Q: How does a nanobody hold a mostly helical surface where greasy side chains lie among acids and arginines? The target is a NarL/FixJ family DNA-binding response regulator from Streptomycetaceae.

Target: MTDETTLTVHGERELAARTARLFGETRREFFCAANDLRTWYGFRGAPGRFGDAGAGEHGNEGAGLGAGEGLHARGEIVRRLRARVAGGVTVRKLYTPAVLADEQQRLHLFDVASAGGLVRVRAATLPQEAIVIDRRVMIVAGRHGARGRAFTITTAPALVEGVHALMRATWDAGVPFADYLAREDSGLDAQALAVLRALAAGLTDAAGARRVGMSVRTYRRRVAELMSVLEAGSRFQAGVNASRRGLTGA

Starting nanobody: QLQLVESGGGLVQPGGSLRLSCEASGFTFRYRSMYWYRQAPGKQRELVAFIRSSGRTIYADSVKGRFTISRDNAKNTVYLQMNSLRPEDTAIYYCVTSEREGEYLKGYWGKGTPVTVSS

A: It has to cover nonpolar groups while leaving charges with partners or water. Every structure and outcome here is a prediction, with no measured affinity behind it. Numbering runs sequentially along each chain, following no antibody scheme. Edits are always in the binder, and each mutant is compared with the template, the best design so far.

Q: R32 in CDR1 grazes target D185, and S98 in CDR3 rests against target F110. Would R32S/S98I disrupt binding?

A: Yes, predicted binding suffers, and the template stays. The mutant cannot be placed reliably on the target, so no contacts explain the loss.

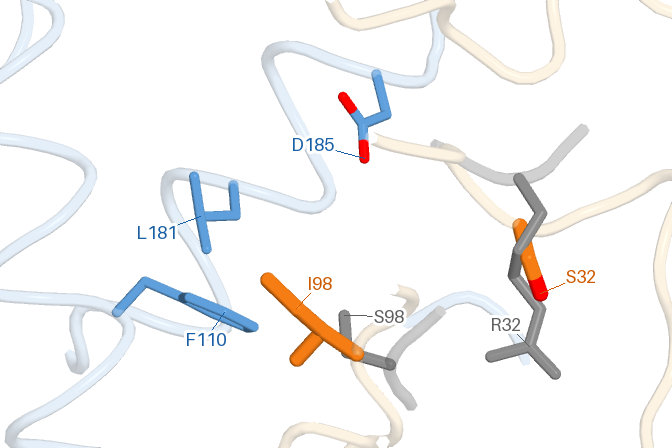
R32S/S98I near target F110, L181 and D185, with old side chains gray, new ones orange and target residues blue. Dashes in these pictures mark polar contacts in a single prediction; a bond that most other predictions lack is treated as absent in the text.

Q: R52 in CDR2 forms a salt bridge with target E103 but sits near target R106, while binder S98 touches target F110. Where does R52L/S98Y land relative to the template?

A: Above it in the predictions, so both edits carry forward. The pose shifts, with L52 against target D185 and Y98 against target F110 and S114. Relieved charge repulsion and a larger nonpolar surface could each contribute.

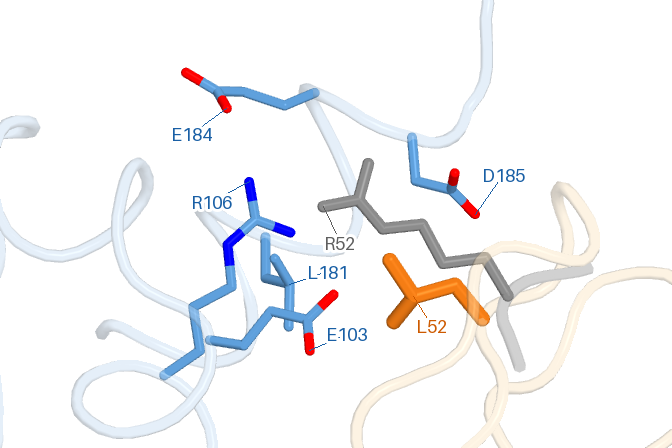
R52L among target E103, R106, E184 and D185.

Q: Y35 in CDR1 touches target F110, and Y104 in CDR3 lies against target G116 and L118. What would you anticipate from Y35L/Y104Q?

A: A large predicted improvement, making this the template. L35 still touches target F110, which binder L47 and F50 now reach too. Binder Q104 keeps the tyrosine's contacts and adds a hydrogen bond to the target G116 backbone. The smaller leucine may let its neighbours close in while the amide secures the loop, but neither edit can be credited alone.

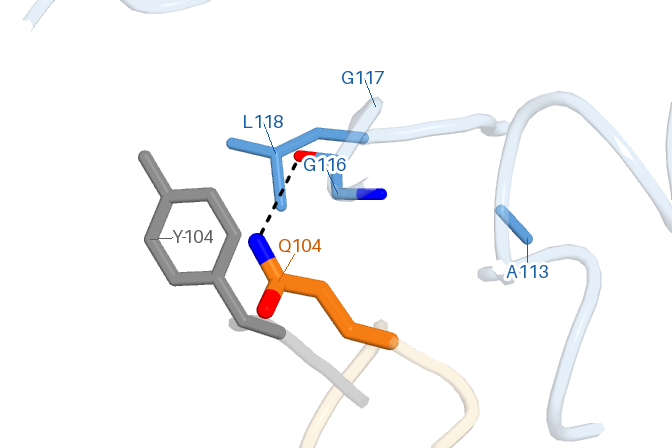
Y104Q beside target A113, G116 and L118.

Q: In CDR2, S53 hydrogen-bonds to target D185 through backbone and side chain, while T57 brushes target E103. Is S53G/T57F favourable?

A: No, it is predicted to be unfavourable. G53 keeps only the backbone bond, F57 still hardly reaches the target, and binder I58 loses target R106. Removing the serine hydroxyl is a plausible cost.

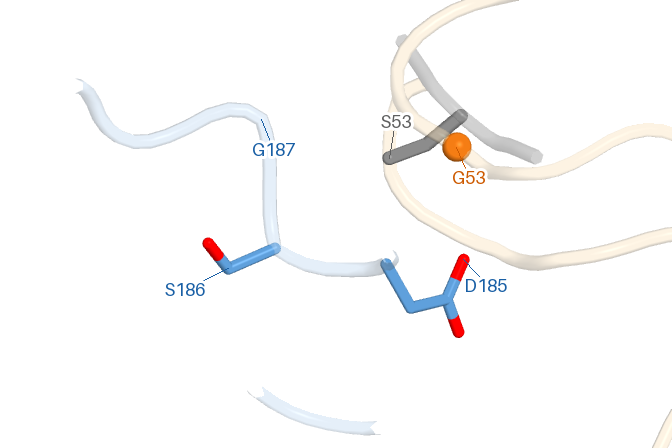
S53G beside target D185, S186 and G187.

Q: Y31 in CDR1 skims target D185, S228 and V229, and binder Q104 bonds to the target G116 backbone. Would Y31R/Q104R disrupt binding?

A: No, modelled binding looks undisturbed, and the template stays. R31 bonds to the target V229 backbone but approaches the like charge of target R245, perhaps cancelling the gain. R104 reproduces the glutamine's contacts.

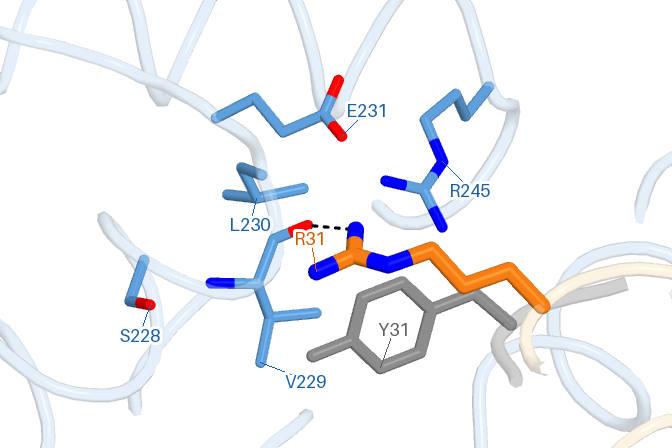
Y31R near target V229, E231 and R245.

Q: In CDR2, F50 covers target L107 and F110, and L52 now leans on target E184. Where does F50I/L52N land?

A: On par with the template, as computed. I50 keeps both contacts, suggesting that a ring is unnecessary there. N52 only grazes target E184 and D185, and the latter trades a hydrogen bond from binder S53 for one from binder Y98.

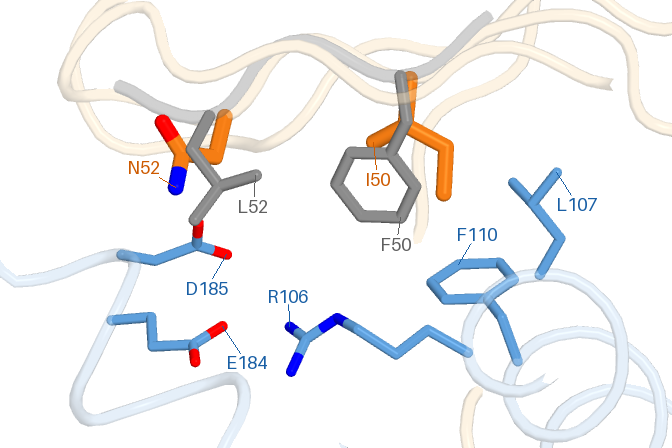
F50I/L52N with target L107, F110, E184 and D185.

Q: With binder L52 on target E184 and binder Q104 on target G116 and L118, what would you expect from L52K/Q104R?

A: Essentially no predicted change. R104 holds the same contacts, and K52 forms a salt bridge with target E184. However, the lysine sits near target R106, and binder R56 loses its own bridge to that glutamate, so the new pairing may merely replace an old one.

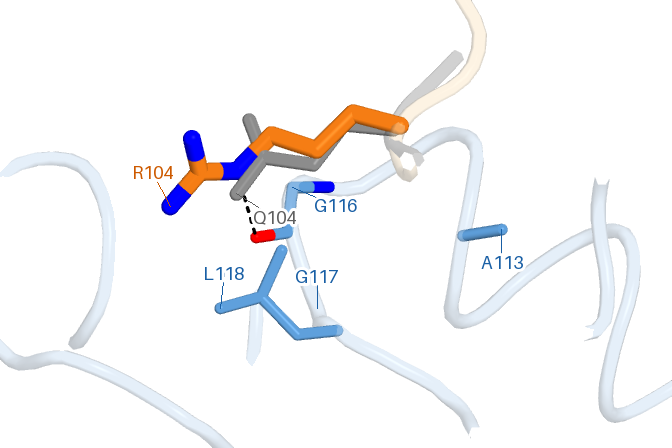
Q104R beside target A113, G116 and L118.

Q: Binder E103 in CDR3 pairs with target R120 and touches target P176, while binder L52 meets target E184. Is L52K/E103D a favourable change?

A: No, the prediction is unfavourable. D103 keeps the salt bridge and adds a backbone bond to target V119, and K52 pairs with target E184, again near target R106. Elsewhere, binder L47, I58 and D61 each lose a contact. Those losses may outweigh the gains, though the contacts give no clear explanation.

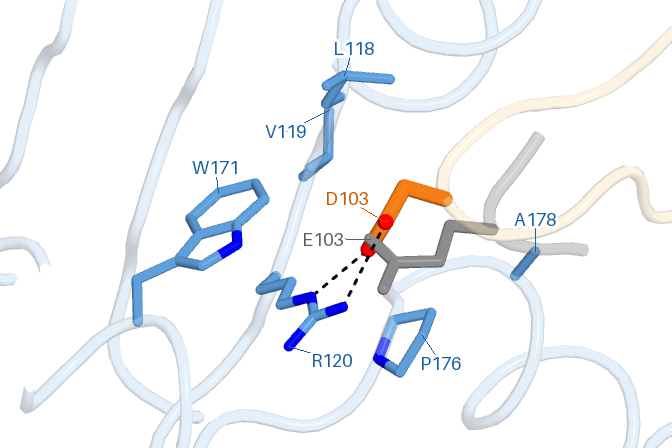
E103D with target L118, V119, R120 and P176.

Q: Binder Y31 lies loosely by target V229, and S54 in CDR2 just reaches target E184. Would Y31R/S54G disrupt binding?

A: No, predicted binding holds about level. R31 bonds to the target V229 backbone and pairs with target E231, still near target R245. G54 has no steady contact, suggesting that the serine contributes little.

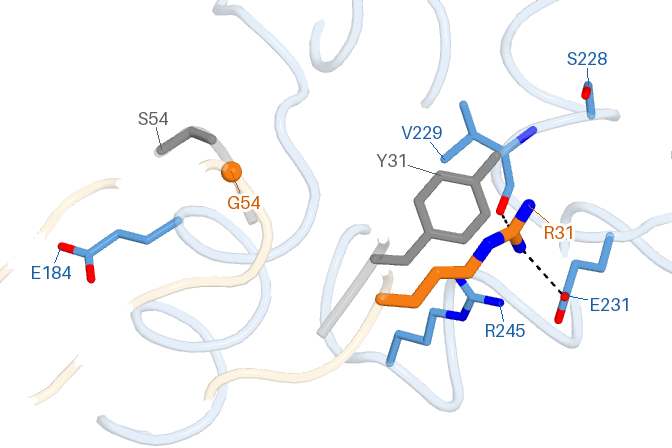
Y31R/S54G near target E184, V229, E231 and R245.

Q: In CDR2, I58 nestles against target E103, R106 and L107, and the Y59 backbone bonds to target Q104. Where does I58V/Y59F land?

A: Below the template, by prediction. V58 no longer reaches target R106, while F59 keeps the backbone bond. Reduced packing may matter, but that contact also disappears in neutral mutants, so it is an incomplete explanation.

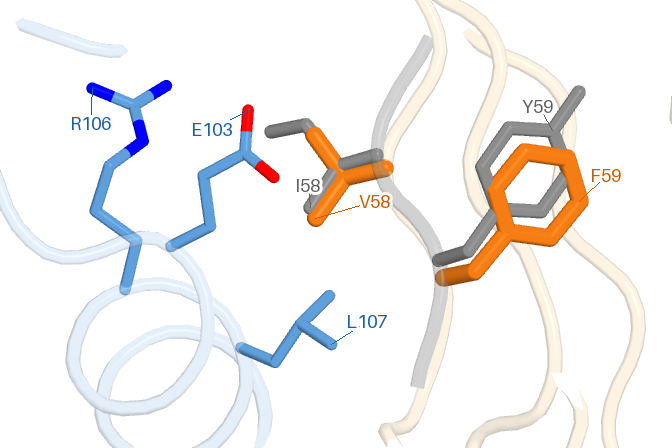
I58V/Y59F beside target E103, R106 and L107.

Q: What would you anticipate from Y31R/E103S, which replaces the tyrosine skimming target V229 and the glutamate paired with target R120?

A: Essentially no change in computed binding. R31 bonds to the target V229 backbone. S103 touches target P176 without the salt bridge, and binder Q104 loses its hold on target G116. Either those interactions are dispensable or the arginine compensates.

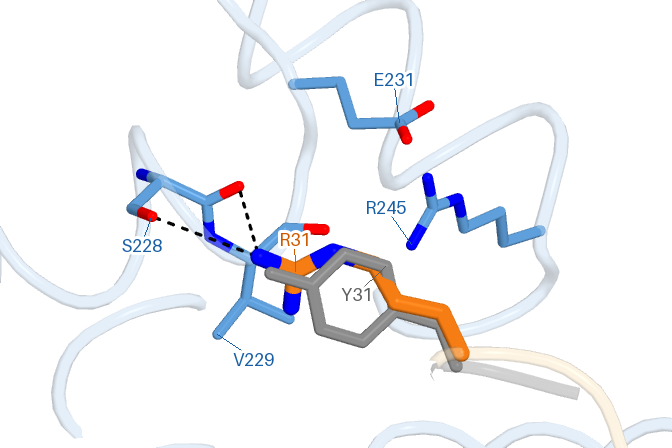
Y31R with target S228, V229, E231 and R245.

Q: Binder L52 rests on target E184, and binder Y98 on target F110. Is L52K/Y98S favourable?

A: No, it is predicted to be strongly unfavourable. S98 still touches target F110, but K52 sits near target R106 with no salt bridge, and binder L47, S53 and R56 lose interactions. Other L52K mutants fare less badly, which suggests that losing the tyrosine's bulk is costly, at least alongside the lysine.

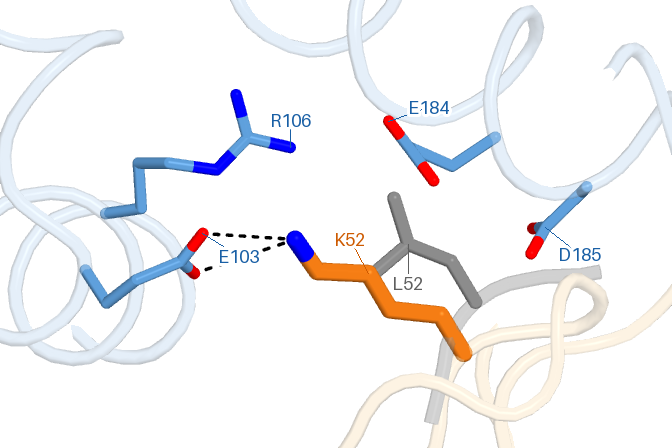
L52K among target E103, R106, E184 and D185.

Q: S33 in CDR1 bonds to target D185 through backbone and hydroxyl, while binder Y31 only brushes that residue and target V229. Would Y31R/S33G disrupt binding?

A: No, it looks undisturbed in the prediction. R31 pairs with target E231, near target R245. G33 gives up the bonds to target D185, but binder Y98 gains one and binder F50 reaches target L181, which may compensate.

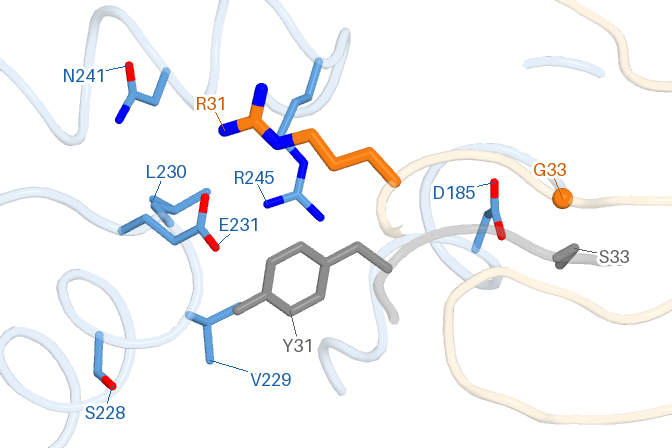
Y31R/S33G near target D185, V229, E231 and R245.

Q: Given binder S33 bonded to target D185 and binder L52 against target E184, where does S33R/L52N land?

A: Far below the template in predicted binding. R33 forms salt bridges with both acids, which N52 scarcely touches, but binder framework residues Y37, Q44 and L47 lose packing. Since L52N is tolerated alongside F50I, the bulky arginine is the likelier cause, perhaps by unseating the framework.

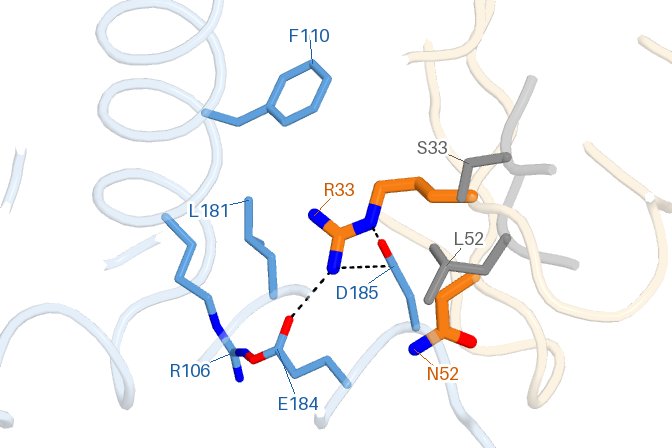
S33R/L52N with target F110, L181, E184 and D185.

Q: Which design comes out best overall?

A: The one carrying Y35L/R52L/S98Y/Y104Q, predicted to bind far better than the start, with a confidently modelled interface.

Its sequence: QLQLVESGGGLVQPGGSLRLSCEASGFTFRYRSMLWYRQAPGKQRELVAFILSSGRTIYADSVKGRFTISRDNAKNTVYLQMNSLRPEDTAIYYCVTYEREGEQLKGYWGKGTPVTVSS

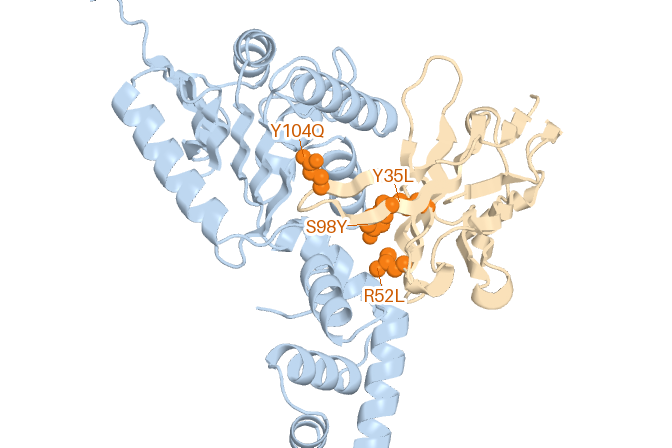
The whole final complex, target pale blue and binder pale orange, with the side chains of Y35L/R52L/S98Y/Y104Q as orange spheres.

Q: What does this target want from a binder?

A: The predictions favour a nonpolar cover over target L107 and F110, built from binder L35, L47, F50, I58, Y98 and L105. Leucine at binder position 35 and tyrosine at 98 each belong to a winning pair, while 50 appears to accept isoleucine.

Around that cover, they favour neutral hydrogen-bonding groups: binder S53 at target D185, binder Y37 at target D111, and binder Q104 at the target G116 backbone, where arginine also serves. Leucine suits binder position 52, where positive side chains meet target R106.

They argue against a bulky arginine at binder position 33 and against trimming 53, 58 or 98, though each warning comes from paired edits. Extra salt bridges bring no predicted gain in these mutants, so keeping the existing fit looks more valuable than pairing every charge.